# Fitting a nanobody to a PqqD family chaperone

How can a binder cover hydrophobic side chains while also satisfying the polar and charged groups around them? That is the problem posed by this site on the HPr-rel-A system PqqD family peptide chaperone from Psychrosphaera, where helices, strands and loops meet.

Target sequence: MLKFRSNTVTRTHEGHGTYIYNIKLSETLFIPIDVETFFTALSSGVENKSELTEVIVQDLDCSEEHAMLAVDNTLNSLQQRALIES

Starting nanobody: QVQLQESGGGLVQAGGSLRLSCAASGRTDILNIMGWFRQAPGKEREFVAAVMLIGDITYYADSVKGRFTISRDNAKNTVFLQMNSLKPEDTAVYYCAGSNALLFSSSESDYDYWGKGTQVTVSS

In silico complex, binder last:
Amino acid sequence: MLKFRSNTVTRTHEGHGTYIYNIKLSETLFIPIDVETFFTALSSGVENKSELTEVIVQDLDCSEEHAMLAVDNTLNSLQQRALIES
Amino acid sequence: QVQLQESGGGLVQAGGSLRLSCAASGRTDILNIMGWFRQAPGKEREFVAAVMLIGDITYYADSVKGRFTISRDNAKNTVFLQMNSLKPEDTAVYYCAGSNALLFSSSESDYDYWGKGTQVTVSS
Repeated sequence: MLKFRSNTVTRTHEGHGTYIYNIKLSETLFIPIDVETFFTALSSGVENKSELTEVIVQDLDCSEEHAMLAVDNTLNSLQQRALIES
Repeated sequence: QVQLQESGGGLVQAGGSLRLSCAASGRTDILNIMGWFRQAPGKEREFVAAVMLIGDITYYADSVKGRFTISRDNAKNTVFLQMNSLKPEDTAVYYCAGSNALLFSSSESDYDYWGKGTQVTVSS
């Protein structure tokens, strides 16, 4: 299951997006509202990457190849920071 | 692949302005985010600003908020950095960066493509 760890600290700004705080490194990441559904899916948890890919194809109206690459790189970024459960 | 080429660097007096450009070529259809980093002599490369290539969302480092503006021209696959009220501490090599990811990050390890850099020198 792919999901944000329960101790991940976030703050959502309506009409703008969601900030994700890495408390240990005093680092802030930002998910723009254009892909808010990606954030919501990871908050609830998904079985695999293909579920996230389908969401991104719809949100960005892009090719599956584009969406798969975007999902992979985004998950790698979050995993490097231990922000998601693998 | 994606190639990024910066232009617009130079020498300017403190309080002045410069505008940097970054043109993307190649597989530009896979880029989601473009932005700028800078590296002063003897320092690590640091985040400056980024923009989502779909929509209008931007993200700035605190040190440049209110002075720098990032913008884009999607028709030309070009991103601009308007730098106003320049200070000597803004002196650095400015690098254009691109990401296939869906999040803004201040960490250079999250960016997949890099230009060769353009020198900006702000004299006191």

All structures and binding changes here are computed, and none is confirmed by measurement. Numbering is sequential along each chain, without an antibody scheme. Every swap is made in the nanobody, starting from the baseline, the best design so far.

## The helical face and neighboring strands

Trial 1 swaps Asn100 to Phe and Leu102 to Lys. Asn100 hydrogen-bonds to target Asn73, while Leu102, also in CDR3, sits among target Val35, Phe38, Ile56 and Ala70. True or false: these swaps cost predicted binding.

Prediction: True, much binding is lost. No reliable pose emerges. Burying lysine's charge in a hydrophobic pocket is a likely cause, though Phe100 may contribute.

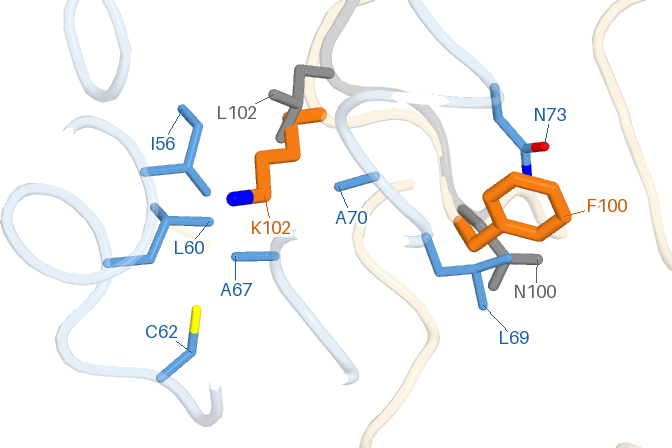
Leu102 to Lys and Asn100 to Phe, overlaid on the earlier pose, with old side chains gray, new ones orange and target residues, including Ile56, Ala70 and Asn73, blue. These views use one predicted model apiece and draw its polar contacts as dashes; the text follows the consensus of the predictions, so the two can differ.

Trial 2 swaps Asp29 to Arg, Leu103 to Ile and Ser107 to His. Asp29's backbone bonds to target His66, Leu103 contacts target Thr74 and Leu78, and Ser107 grazes target Glu27 and Arg81. Is affinity predicted to rise or fall?

Prediction: It falls. Yet the backbone bond survives, Ile103 adds target Leu29 and Ile31, and His107 hydrogen-bonds to target Glu27. These contacts do not explain the loss.

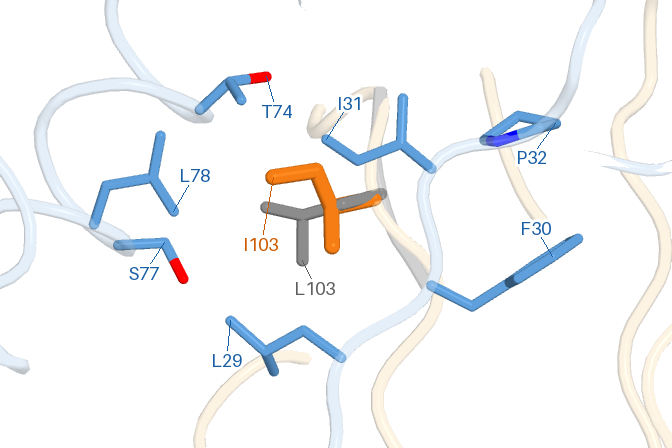
Leu103 to Ile near target Leu29, Ile31, Thr74 and Leu78.

Trial 3 swaps Ile30 to Val and Thr58 to Ala. Ile30, in CDR1, rests on target Leu69; Thr58, in CDR2, brushes target His16. How does modelled affinity compare with the baseline?

Prediction: It is about the same, and the baseline stays. Val30 still reaches target Leu69, and Ala58 gives up only a marginal contact, probably of little value.

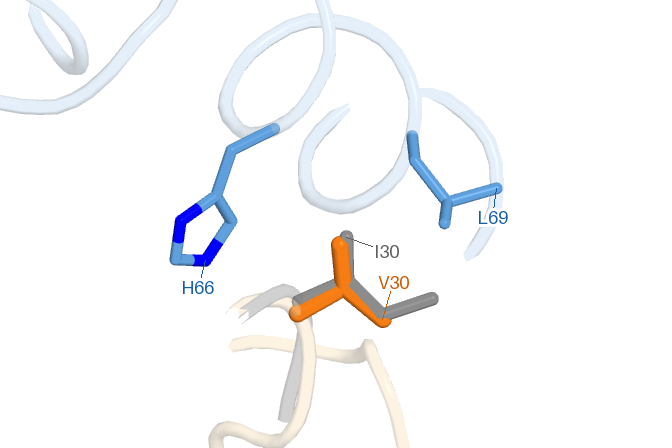
Ile30 to Val beside target His66 and Leu69.

Trial 4 swaps Ile30 to Asp, Ile57 to Leu and Thr58 to Val. Positions 30 and 58 start as before; Ile57 covers target His16, Phe30 and Pro32. Is this variant expected to bind less well?

Prediction: Yes, less well. Leu57 keeps only target Phe30, Val58 makes no lasting contact, and hydrogen bonds to target Asn73 and Arg81 disappear. Reduced packing and Asp30's charge against target Leu69 may both hurt.

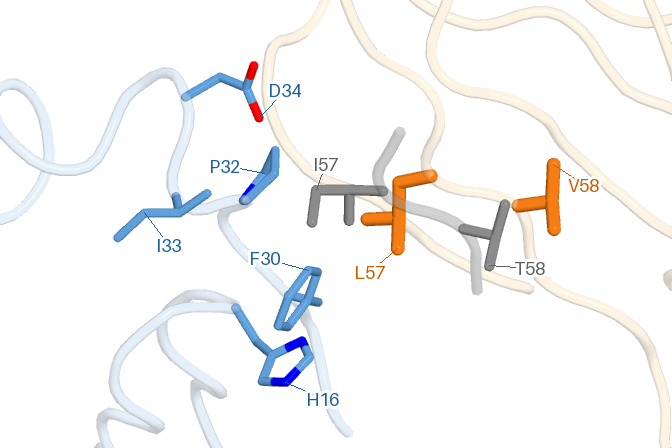
Ile57 to Leu and Thr58 to Val near target His16, Phe30 and Pro32.

Trial 5 swaps Ile30 to Val, Leu103 to Ile and Asp110 to Asn. Ile30 and Leu103 lie against the helical face; Asp110 hydrogen-bonds to target Ser77 and forms a salt bridge with target Arg81. True or false: predicted binding suffers.

Prediction: True, binding is lost. Val30 keeps its contact and Ile103 again adds some, but Asn110 retains only the hydrogen bond. The missing charge pair plausibly matters, although Ile103 also features in trial 2's loss.

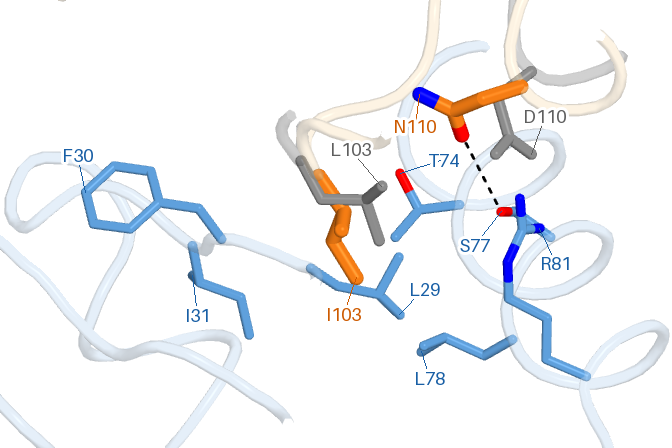
Leu103 to Ile and Asp110 to Asn near target Ser77, Leu78 and Arg81.

Trial 6 swaps Asp29 to Glu and Tyr59 to Met. Asp29's backbone bonds to target His66; Tyr59 skims target Tyr19 and Thr28. Does the variant gain or lose computed affinity?

Prediction: Neither, so the baseline stands. Glu29 preserves the backbone bond and Met59 leans on target Thr28. New bonds from binder Ser106 to that threonine may offset contacts lost elsewhere.

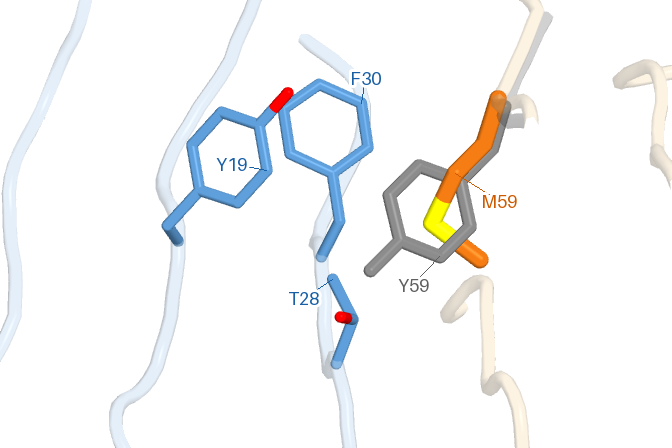
Tyr59 to Met beside target Tyr19, Thr28 and Phe30.

## The pocket and its rim

Trial 7 swaps Ile33 to Ala and Asn100 to Leu. Ile33 has no stable target contact; Asn100 both touches and hydrogen-bonds to target Asn73. What happens to predicted affinity relative to the baseline?

Prediction: It rises, and both swaps carry forward. Leu100 lies against target Asn73 without the hydrogen bond, while binder Ile54 and Tyr59 gain target Asp34 and Phe30, respectively. Other contacts vanish, so the loops may be resettling; neither swap can be credited alone.

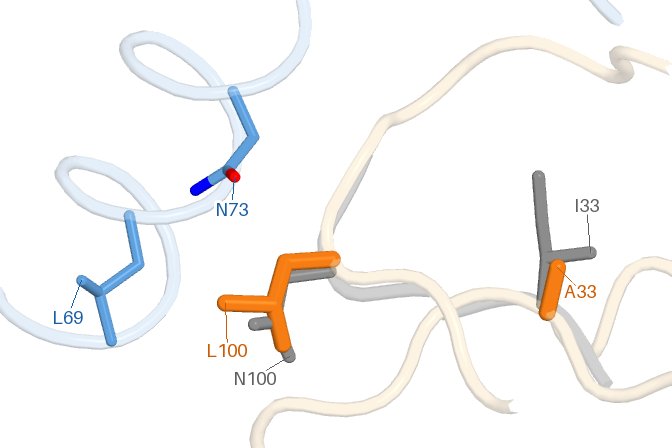
Asn100 to Leu and Ile33 to Ala, with target Leu69 and Asn73.

Trial 8 swaps Met52 to Phe and Leu102 to Tyr. Met52 touches target Pro32; Leu102 now contacts target Val35, Ile56 and Ala70. Is modelled binding weaker than the baseline's?

Prediction: Yes, weaker. Phe52 adds target Val35 and Tyr102 adds target Phe38 and Leu60, but binder Ile54 and Tyr59 lose packing. The larger rings may displace their neighbors.

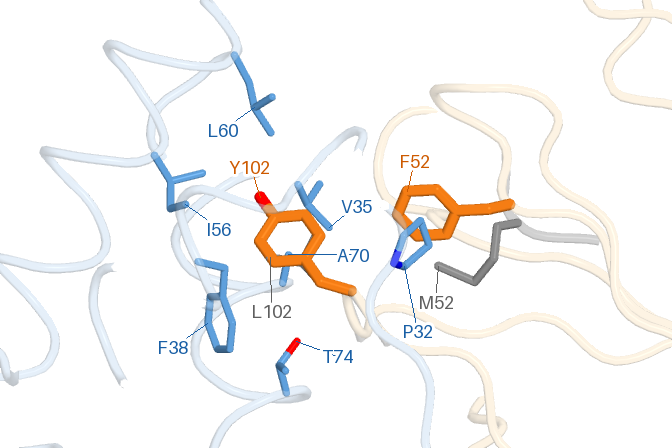
Leu102 to Tyr and Met52 to Phe near target Pro32, Val35, Phe38 and Leu60.

Trial 9 swaps Ile30 to Thr and Ser105 to Phe. Ile30 contacts target His66 and Leu69; Ser105 hydrogen-bonds to target Arg81. True or false: some predicted binding is lost.

Prediction: True, and the loss is large. Thr30 keeps only target Leu69, while Phe105 presses on target Leu29, Ser77 and Arg81. A bulky ring probably substitutes poorly for a hydrogen bond, though the more polar Thr30 may share responsibility.

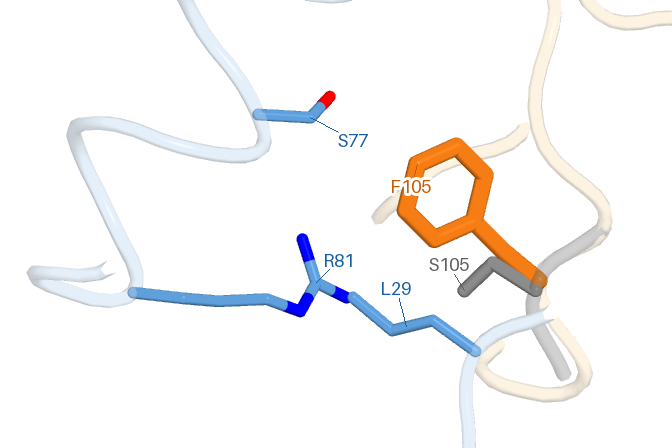
Ser105 to Phe beside target Leu29, Ser77 and Arg81.

Trial 10 swaps Ile30 to Tyr, Leu102 to His and Leu103 to Met. On the target, these positions respectively meet His66 and Leu69, the pocket, and Thr74 and Leu78. Does computed affinity rise or fall?

Prediction: It falls sharply, and the binder cannot be placed with confidence. Polar histidine may suit the pocket poorly, but the swaps cannot be separated.

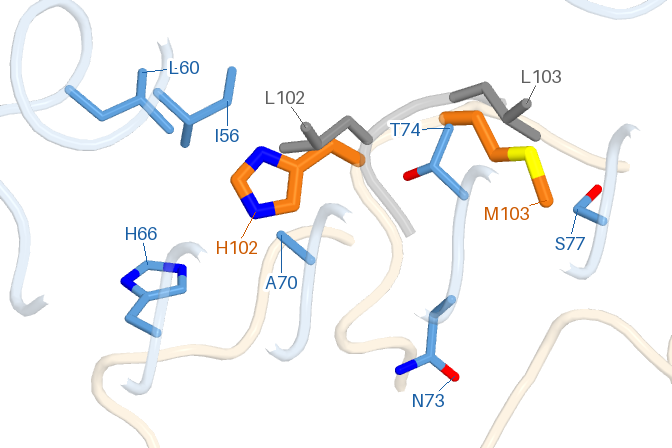
Leu102 to His and Leu103 to Met, overlaid on the earlier pose near target Ile56, Ala70 and Thr74.

Trial 11 swaps Met52 to Phe, Leu102 to Tyr and Phe104 to Ile. Met52 touches target Pro32, Leu102 occupies the pocket, and Phe104 meets target Phe30 through packing and a backbone hydrogen bond. How does expected affinity compare with the baseline?

Prediction: It improves, and all three swaps carry forward. Phe52 covers target Pro32, Asp34 and Val35, Tyr102 reaches target Phe38 and Leu60, and Ile104 preserves both interactions. Only Ile104 distinguishes this variant from trial 8, so it makes the difference in this setting, perhaps by leaving room for the new rings.

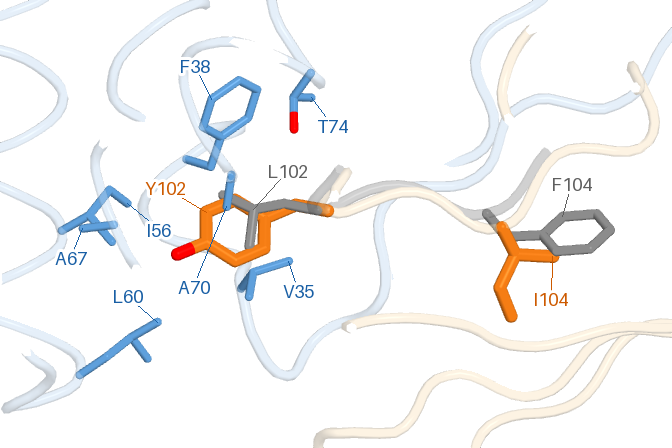
Leu102 to Tyr and Phe104 to Ile, with target Val35, Phe38, Ile56 and Leu60.

## The target's loops and strand edge

Trial 12 swaps Ile30 to Asp, Phe52 to Tyr and Ser109 to Tyr. On the target, Ile30 touches Leu69, Phe52 covers Pro32, Asp34 and Val35, and Ser109 grazes Arg81. Is the variant predicted to bind less well?

Prediction: Yes, far less well. Tyr52 loses target Asp34, Tyr109 finds no stable partner, and binder Tyr59 releases target Thr28. Disturbed CDR2 packing and, again, Asp30's charge against target Leu69 are plausible causes.

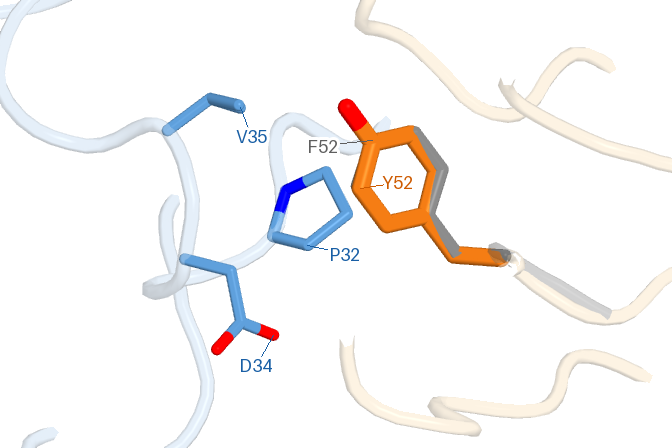
Phe52 to Tyr beside target Pro32, Asp34 and Val35.

Trial 13 swaps Ile54 to Leu, Ser107 to Ala and Asp110 to Glu. On the target, Ile54 touches Asp34, Ser107 brushes Glu27 and Arg81, and Asp110 bonds to Ser77 and Arg81. True or false: modelled binding weakens.

Prediction: False; it strengthens, and this becomes the baseline. Leu54 adds target Leu60, Ala107 settles against target Glu27, and Glu110 keeps both polar interactions. Binder Gly55 also gains a backbone bond to target Asp34. Small improvements in fit may add up.

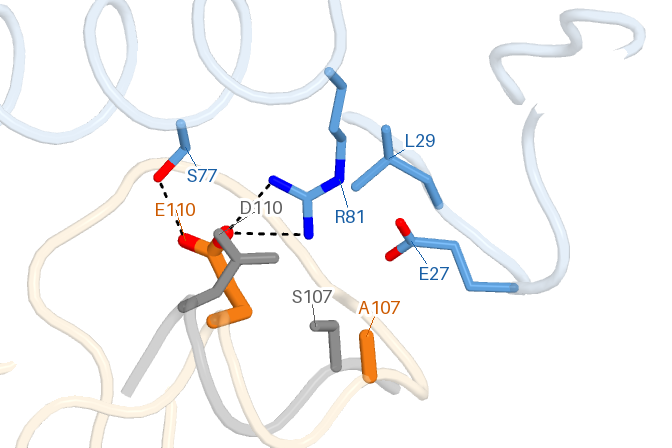
Asp110 to Glu and Ser107 to Ala near target Glu27, Ser77 and Arg81.

Trial 14 swaps Leu103 to Tyr and Ile104 to Leu. Leu103 nestles among target Leu29, Thr74 and Leu78; Ile104 pairs with target Phe30. Is predicted affinity gained or lost?

Prediction: Much is lost, with no dependable pose. Tyrosine may be too large for the space between strand and helix, although Leu104 is not tested alone.

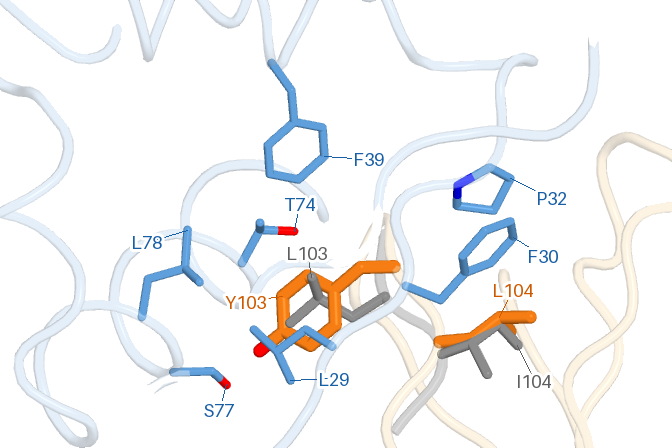
Leu103 to Tyr and Ile104 to Leu near target Leu29, Phe30 and Leu78.

## The pocket and surrounding polar contacts

Trial 15 swaps Tyr102 to Leu and Ser106 to Thr. Tyr102 fills the pocket; Ser106 hydrogen-bonds to target Thr28's backbone. Where does computed affinity stand against the baseline?

Prediction: Far lower. Both new residues preserve those interactions, so local contacts offer no explanation. Elsewhere, binder Leu54, Tyr59 and Leu103 each lose an interaction, suggesting a shifted fit.

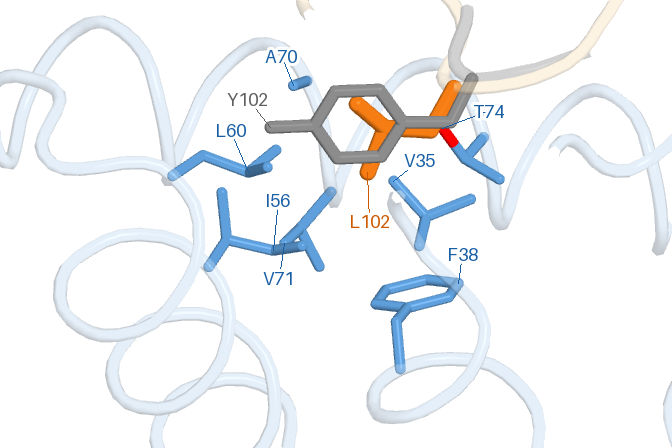
Tyr102 to Leu among target Val35, Phe38, Ile56 and Ala70.

Trial 16 swaps Leu54 to Ser, Tyr102 to Leu and Glu110 to Asp. Leu54 contacts target Asp34 and Leu60, Tyr102 the pocket, and Glu110 target Ser77 and Arg81. Is weaker binding expected?

Prediction: No, it binds about as well, and the baseline stays. Leu102 and Asp110 keep the existing contacts. Ser54 only grazes target Asp34, but binder Leu53 takes over target Leu60, possibly compensating. Leucine's suitability at 102 seems to depend on the accompanying swaps.

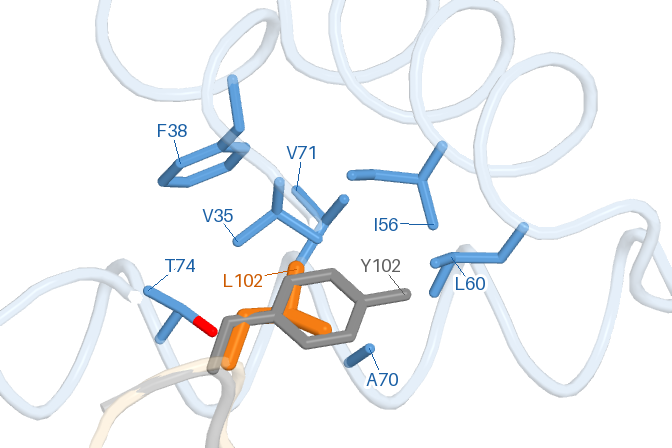
Tyr102 to Leu near target Phe38, Ile56, Leu60 and Thr74.

Trial 17 swaps Arg27 to Lys, Phe52 to Asn and Ser105 to Met. Arg27 forms a salt bridge with target Glu65, Phe52 covers the target's Pro32 patch, and Ser105 hydrogen-bonds to target Glu27 and Arg81. True or false: this costs predicted binding.

Prediction: True, a great deal. No trustworthy pose remains. Removing both an aromatic surface and a hydrogen-bonding hydroxyl probably hurts, but individual effects are unresolved.

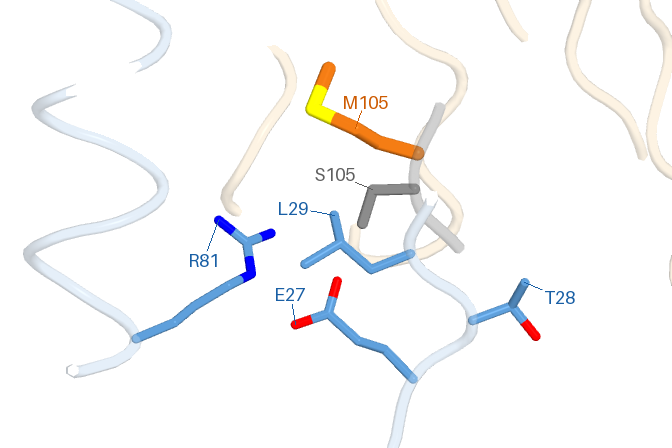
Ser105 to Met, overlaid on the earlier pose near target Glu27 and Arg81.

Trial 18 swaps Phe52 to Trp, Gly55 to Ser and Tyr102 to Leu. Phe52 and Gly55's backbone both engage target Asp34; Tyr102 occupies the pocket. Does modelled affinity rise or fall?

Prediction: It falls steeply. Trp52 and Ser55 hydrogen-bond to target Asp34 and Leu102 holds the pocket, but binder Ile57 and Tyr59 lose interactions. Added bulk may distort CDR2.

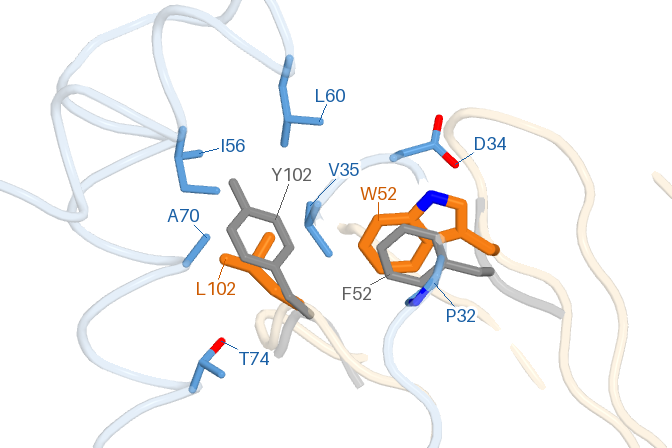
Tyr102 to Leu and Phe52 to Trp near target Pro32, Asp34, Val35 and Ile56.

## The whole interface

The best design comes from trial 13 and is predicted to bind far better than the start. It carries Ala33, Phe52, Leu54, Leu100, Tyr102, Ile104, Ala107 and Glu110.

Final sequence: QVQLQESGGGLVQAGGSLRLSCAASGRTDILNAMGWFRQAPGKEREFVAAVFLLGDITYYADSVKGRFTISRDNAKNTVFLQMNSLKPEDTAVYYCAGSLAYLISSAESEYDYWGKGTQVTVSS

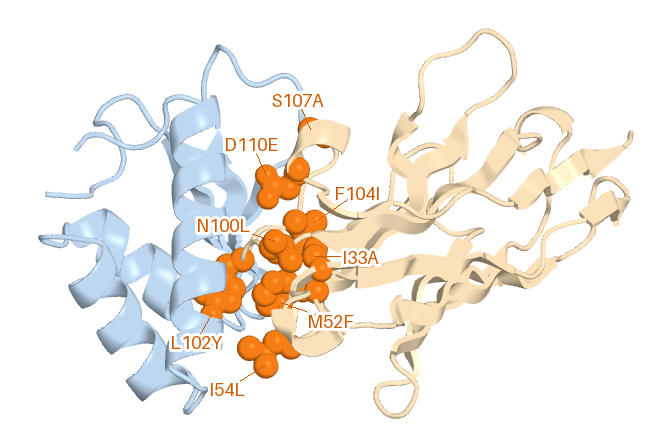
The final complex, with the target pale blue, the binder pale orange and side chains that differ from the start as orange spheres.

The predictions favor a hydrophobic center in CDR3: Leu100 against target Asn73, tyrosine or, in some settings, leucine at 102 in the pocket, and Leu103 between strand and helix. Position 104 pairs with target Phe30's backbone, with isoleucine preferred over phenylalanine when 52 and 102 are aromatic. In CDR2, Phe52 and Ile57 cover the region around target Pro32.

At the edges, they favor serines at 105 and 106 for hydrogen bonding, an acid at 110 facing target Arg81, and isoleucine or valine at 30. They argue against lysine or histidine at 102, aspartate at 30, bulky residues at 105, tyrosine at 103 and rings larger than phenylalanine at 52. Each warning rests on combined swaps and should be weighed accordingly.